# Editing a helical minibinder against RaiA

The binder covers a surface of RaiA where two helices meet neighbouring loops and strands, forming a tyrosine-rich patch rimmed by charged side chains. The target is this ribosome-associated translation inhibitor from Psychrilyobacter, and the 72-residue minibinder lays two helices across it.

Target sequence: MRTIIRGRHLEVTEGIRNYAEKRFGKLETYFNNIDETEVVLKYEDKKVYGVEVIVNTKGNKYIAKTKGGELYAEIDRAKEKIKGVLTKEKKKIIDGKREEKIENE

Starting binder: MSRRERLREIEDAMEAVRNRHRIAVRLLGEAIRDAAEAGDPRDYREDARILRQVIRDSERQLRRLERERAAL

Computed backbone of the complex, before any changes:
């Protein structure tokens, strides 16, 4: 699995990168078929931050987005949101492989 | 770009970095307290290390921006 951290209108310093990588780099411990996780950290003016997470698996793409006033809180929320999406997909596979396509709205 | 516009840009950037710095300092204190109370403190200690890096990075950013402002 590869975790890629990008910034938009925000300098991704080593500390911010390490903060995000710690949270998203462990998604593989929950899901073993992740090919790539991309995280975009955005500054949207006046202390509004956005975090977008895109997880590519073989055959599927999952997306979570958060927005709020504290970057670190939004990173944490985005990680929990994408984890929830992937967990639901995993449960559907276990329960009989007739799962709805899972995309986070 | 006028000197006045450049000054505003620098001050806006400084405000954003000060905000992230302030929050990182608060989160560091929380991680230290959580590590002291946890049965397994390792995850909180790792966060503390990372937040110290965030704080150092923010302080360097502010010093750079202060020098840029002073040069106007």

All structures and binding effects here come from computation, not experiment. Each variant is built on and compared with the working design, the best so far. Edited residues always belong to the binder. Where a variant has no reliable bound model, its new contacts are unknown and any explanation is an inference.

## Variant 1: E15W and D43E

In helix 1, E15 forms a salt bridge with target K47. In helix 2, D43 forms one with target K22. What do tryptophan and a longer acid do here?

Result: The modelled interaction gets much weaker, and no reliable complex emerges. Losing one charge pair while shifting another may be the cause.

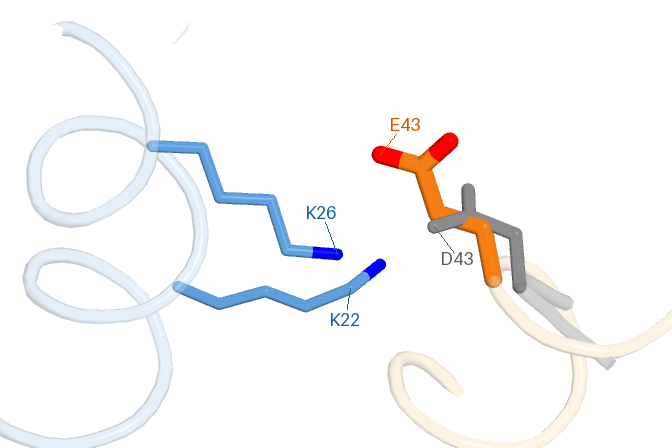
D43E overlaid on the earlier pose near target K22 and K26, with the old side chain gray, the new one orange and target residues blue. Only one of the repeated predictions is pictured each time, with dashes for its possible hydrogen bonds; some don't hold up in repeat predictions, and the text doesn't count them.

## Variant 2: I23R and Q61G

I23 in helix 1 rests against target E70 and Y72, while Q61 in helix 2 hydrogen-bonds to target E11. How do arginine and glycine compare?

Result: The pair scores far below the working design, with its placement uncertain. Glycine removes a hydrogen-bonding side chain and may loosen the helix, while arginine may crowd the site.

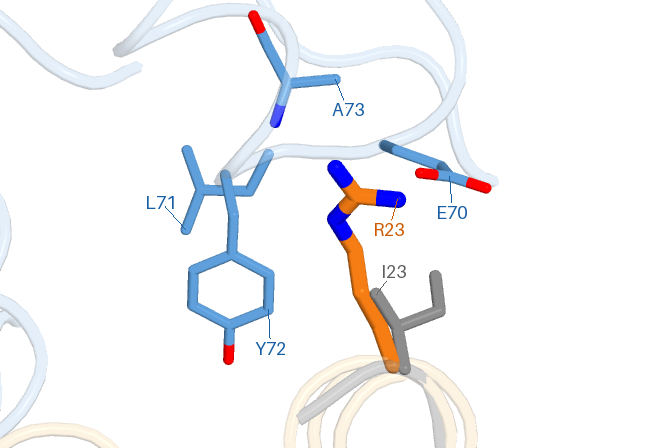
I23R overlaid on the earlier pose, near target E70, L71 and Y72.

## Variant 3: R26Y and D57K

R26 in helix 1 pairs with target E70. D57 in helix 2 hydrogen-bonds to target T13 and the backbone of target G15. What follows when both charges change?

Result: The edits are expected to reduce affinity sharply. No dependable binding mode appears, plausibly because tyrosine cannot keep the salt bridge and lysine cannot accept hydrogen bonds as aspartate does.

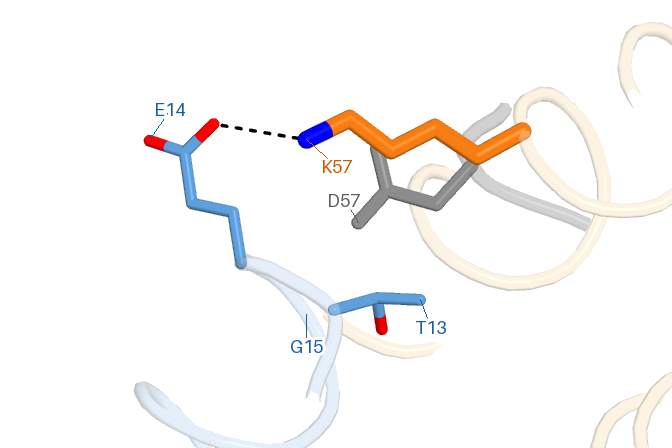
D57K beside target T13, E14 and G15.

## Variant 4: R20H and L27V

Along helix 1, R20 hydrogen-bonds to target Y49 and Y72, and L27 leans on the latter. How do shorter side chains fare?

Result: They are predicted to be very harmful, leaving the complex unresolved. Either replacement may fall short of the target tyrosines.

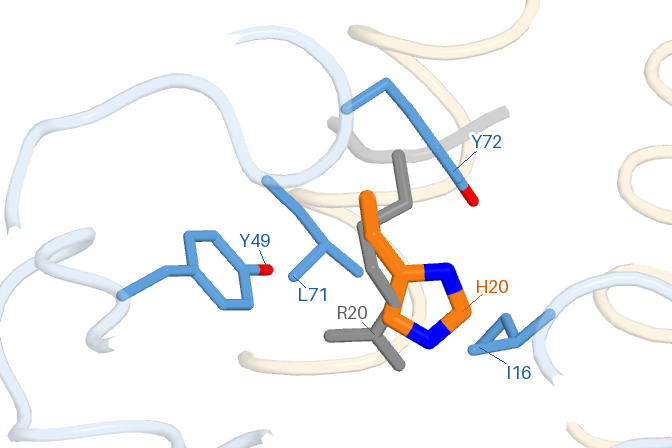
R20H among target I16, Y49, L71 and Y72.

## Variant 5: E46G and R64Y

In helix 2, E46 lies against target K22, and R64 forms a salt bridge with target E11. What happens with glycine and tyrosine?

Result: The modelled interaction weakens greatly, and the binder cannot be placed with confidence. A more flexible helix or the missing charge pair could be responsible.

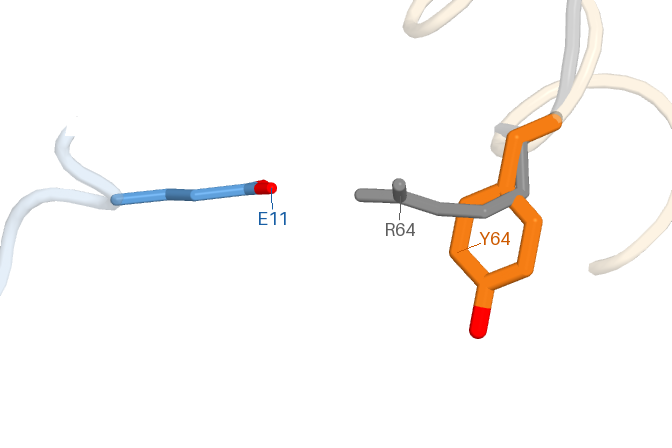
R64Y overlaid on the earlier pose, near target E11.

## Variant 6: E15D and D43S

E15 and D43 pair with target K47 and K22, respectively. What if the first is shortened and the second made neutral?

Result: Predicted affinity falls steeply, with no trustworthy bound model. Serine gives up the charge, and aspartate may not reach its lysine.

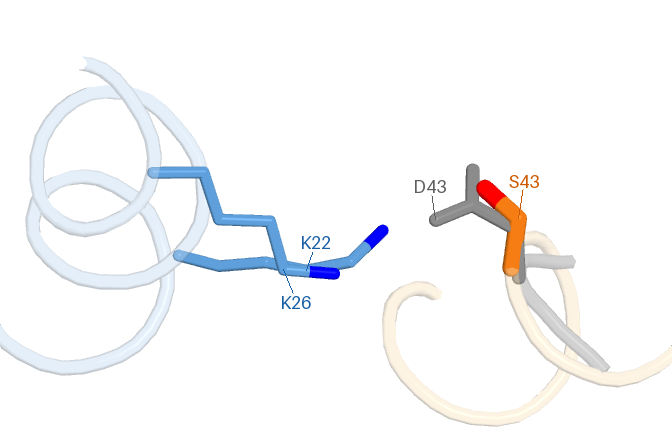
D43S overlaid on the earlier pose, near target K22 and K26.

## Variant 7: D47E and R64K

D47 in helix 2 bridges target K22 and R23, while R64 pairs with target E11. What comes of keeping both charges but changing their shapes?

Result: This variant scores far below the working design and has no settled orientation. Reach and geometry may matter as well as charge at one or both sites.

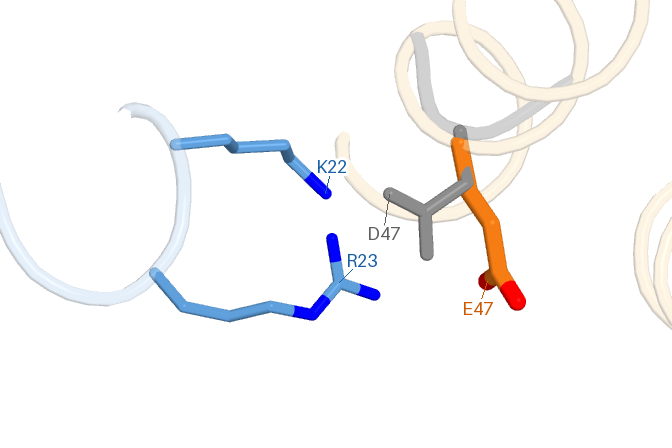
D47E overlaid on the earlier pose, near target K22 and R23.

## Variant 8: A16I and D57S

A16 in helix 1 only grazes target Y43 and Y49, and D57 hydrogen-bonds to target T13 and G15. What does enlarging one and shrinking the other do?

Result: A large loss of affinity is expected, and the bound arrangement is unclear. Isoleucine may lack room, or serine may be a poor substitute for the carboxylate.

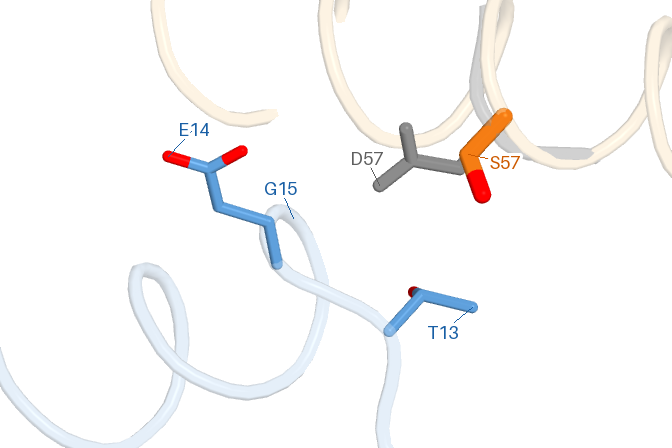
D57S overlaid on the earlier pose, near target T13, E14 and G15.

## Variant 9: R20V and Q61R

R20 contacts target Y49 and Y72, and Q61 contacts target E11 and T13. How does removing one arginine and adding another play out?

Result: The combination is predicted to be strongly harmful and yields no credible complex. Valine cannot make side-chain hydrogen bonds, which may outweigh any attraction between the new arginine and target E11.

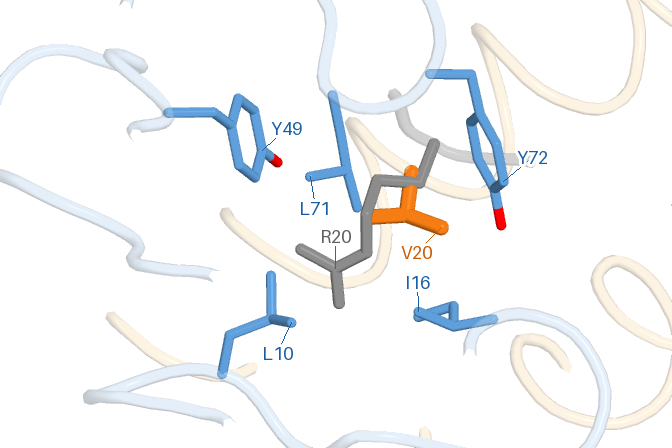
R20V among target L10, I16, Y49, L71 and Y72.

## Variant 10: D43S and Q53A

D43 pairs with target K22, and Q53, further along helix 2, covers target G15. What is the effect of trimming both?

Result: The modelled interaction gets far weaker, with no reliable placement. Every variant altering D43 has fared badly, which suggests that the aspartate matters, although each carries a second edit.

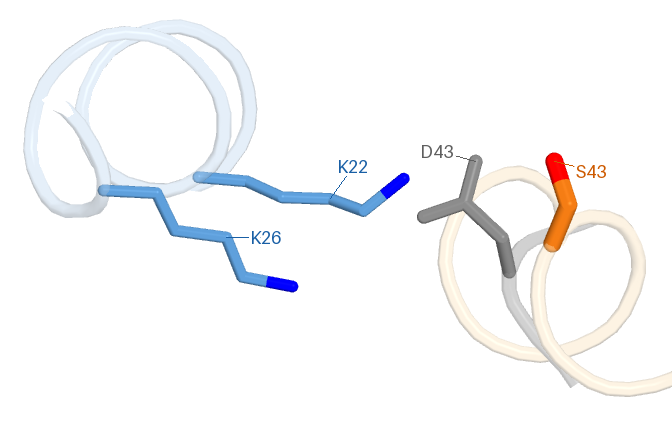
D43S overlaid on the earlier pose, beside target K22 and K26.

## Variant 11: I23L and A24L

These helix 1 neighbours both touch target Y72, and I23 also meets target E70. How do two leucines compare?

Result: They are expected to reduce affinity greatly, and the binding mode is uncertain. Extra bulk at binder position 24 may leave too little room for the tyrosine ring.

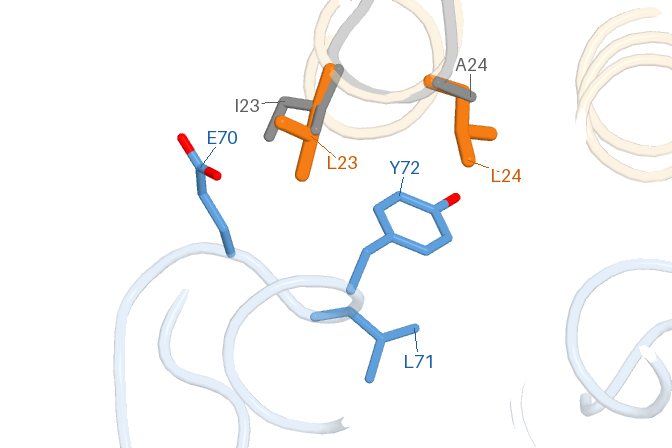
I23L and A24L overlaid on the earlier pose, near target E70, L71 and Y72.

## Variant 12: E15Y and I23S

E15 pairs with target K47, and I23 sits against target E70 and Y72. What do an aromatic ring and a small polar side chain bring?

Result: The modelled interaction gets stronger, and this becomes the working design, replacing the starting binder. Y15 lies against target K47 without the salt bridge. S23 keeps both neighbours and adds a hydrogen bond to target E70. Binder N19 also leaves target K47 and hydrogen-bonds to target Y49. The new hydrogen bonds may explain the gain, but neither edit can be credited alone.

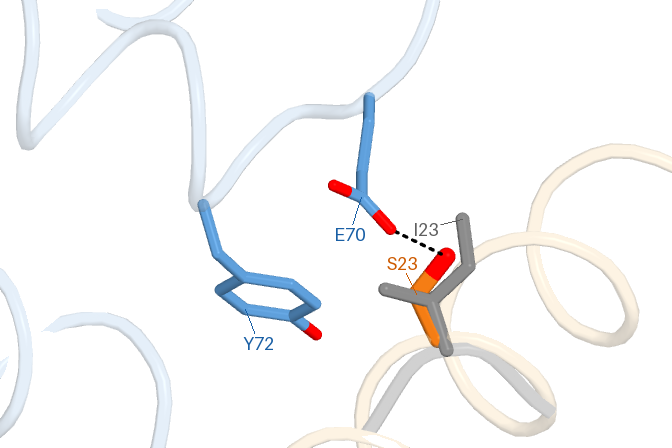
I23S beside target E70 and Y72.

## Variant 13: I50L and D57E

I50 in helix 2 nestles among target N18, Y19 and K22. D57 now hydrogen-bonds to target T13 and the backbone of target E14 and G15. How do close chemical relatives fare?

Result: They score far below the working design, without a dependable complex. Aspartate appears to cap the start of the target helix, a job for which glutamate may be too long. Leucine may also fit differently.

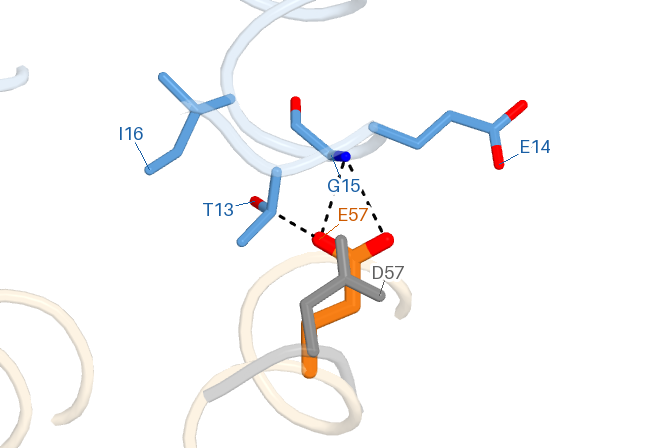
D57E beside target T13, E14, G15 and I16.

## Variant 14: L27Y and V54F

L27 and V54 reach target Y72 from different helices, and V54 also meets target G15. What happens when both become aromatic?

Result: The change is predicted to be very harmful, and no clear bound arrangement remains. The larger rings may hold the binder away from the surface.

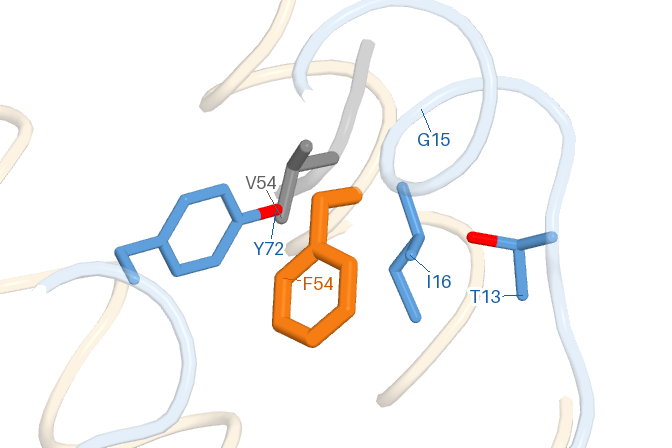
V54F among target T13, G15, I16 and Y72.

## Variant 15: S23N and I50H

S23 hydrogen-bonds to target E70, and I50 contacts target N18, Y19 and K22. What do asparagine and histidine change?

Result: Expected affinity drops sharply, and the binder's position is unresolved. Histidine may suit isoleucine's nonpolar contacts poorly, and asparagine may not reproduce serine's hydrogen bond.

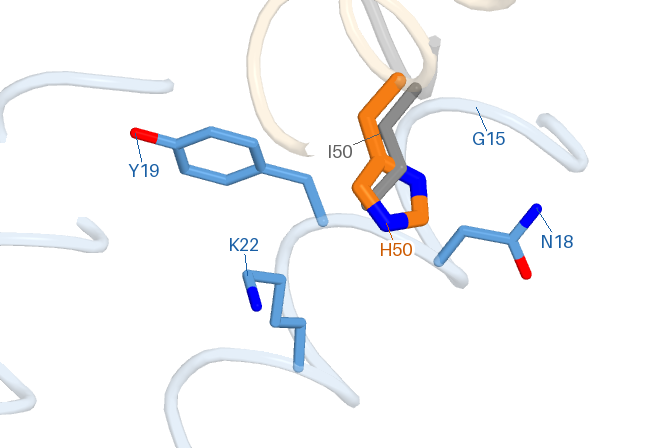
I50H among target G15, N18, Y19 and K22.

## Variant 16: S23Y and L27F

S23 and L27, a helical turn apart, both touch target Y72. How does the interface respond to two more rings?

Result: The modelled interaction becomes much weaker, with no convincing complex. Crowding around target Y72 is a plausible cause, as in variants 11 and 14.

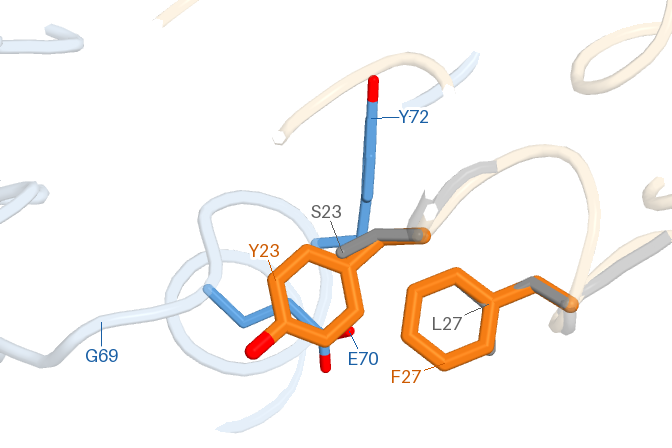
S23Y and L27F overlaid on the earlier pose, near target G69, E70 and Y72.

## Variant 17: S23I and L51I

S23 contacts target E70 and Y72, while L51 in helix 2 rests on target Y19. What does isoleucine do at both sites?

Result: The pair scores far below the working design and cannot be placed reliably. Serine's hydroxyl is gone, but the starting binder accommodates I23, so the altered branching at binder position 51 may contribute.

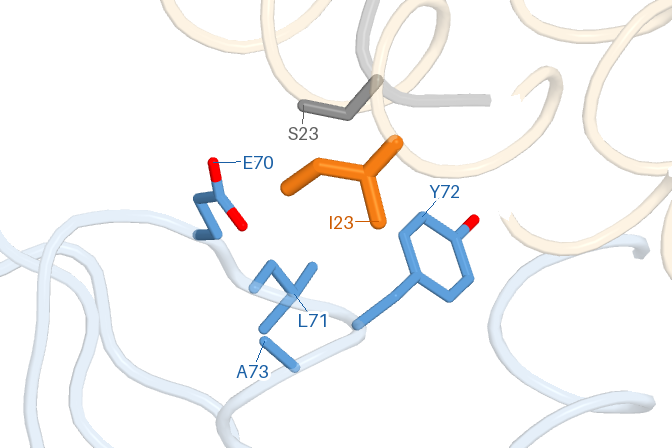
S23I beside target E70, L71 and Y72.

## Variant 18: M14Q and S58A

Neither M14 in helix 1 nor S58 in helix 2 makes consistent contact with the target. What follows from editing them?

Result: The edits are expected to enhance affinity, and both join the working design. Neither new residue touches the target steadily, so their contacts do not explain the gain. Alanine's preference for helices is one possible factor.

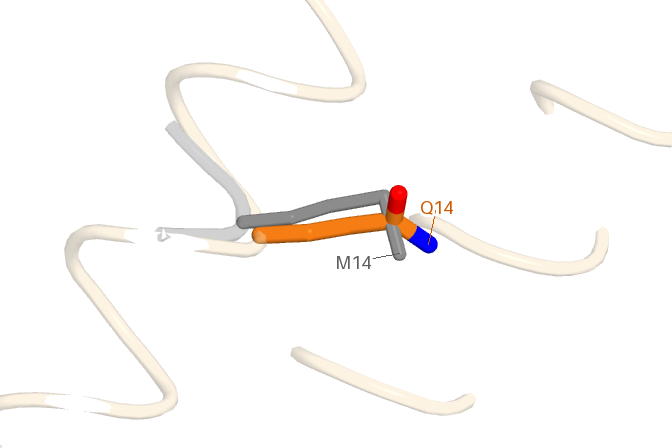
M14Q, with no target residue close enough to be drawn.

## The design with M14Q, E15Y, I23S and S58A

Variant 18 is the best overall. It scores above the starting binder and has a confidently predicted interface.

Final binder: MSRRERLREIEDAQYAVRNRHRSAVRLLGEAIRDAAEAGDPRDYREDARILRQVIRDAERQLRRLERERAAL

In this model, binder D12 forms a salt bridge with target K46, and binder D43 reaches target K26 as well as K22. Binder S23 still touches target Y72, but the hydrogen bonds gained in variant 12 no longer appear, so they may not be essential.

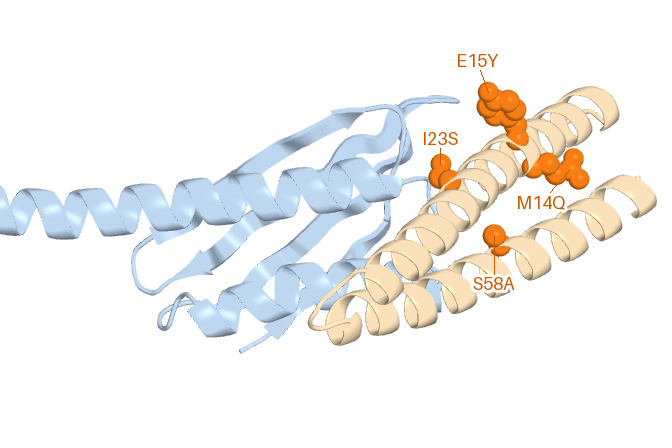
The whole final complex, with the target pale blue, the binder pale orange and side chains that differ from the start as orange spheres.

## What this target wants from a binder

Because every variant pairs two edits, preferences at single positions remain inferences. At the centre, the predictions favor compact, mostly nonpolar side chains: binder L27 and V54, with the small S23, against target Y72, and binder I50 and L51 against target Y19.

Around them, the models favor polar groups with a particular reach. Binder R20 hydrogen-bonds to target Y49, and binder D57 caps the target helix at T13 to G15. Binder aspartates D43 and D47 meet the target's basic K22, R23 and K26. Binder R26 pairs with target E70, and binder Q61 and R64 engage target E11. At the edge, tyrosine can replace the acid facing target K47.

The predictions argue against adding bulk around target Y72, putting glycine in the binder's helices, shortening binder R20, or replacing binder D43, D47 and D57, even with glutamate.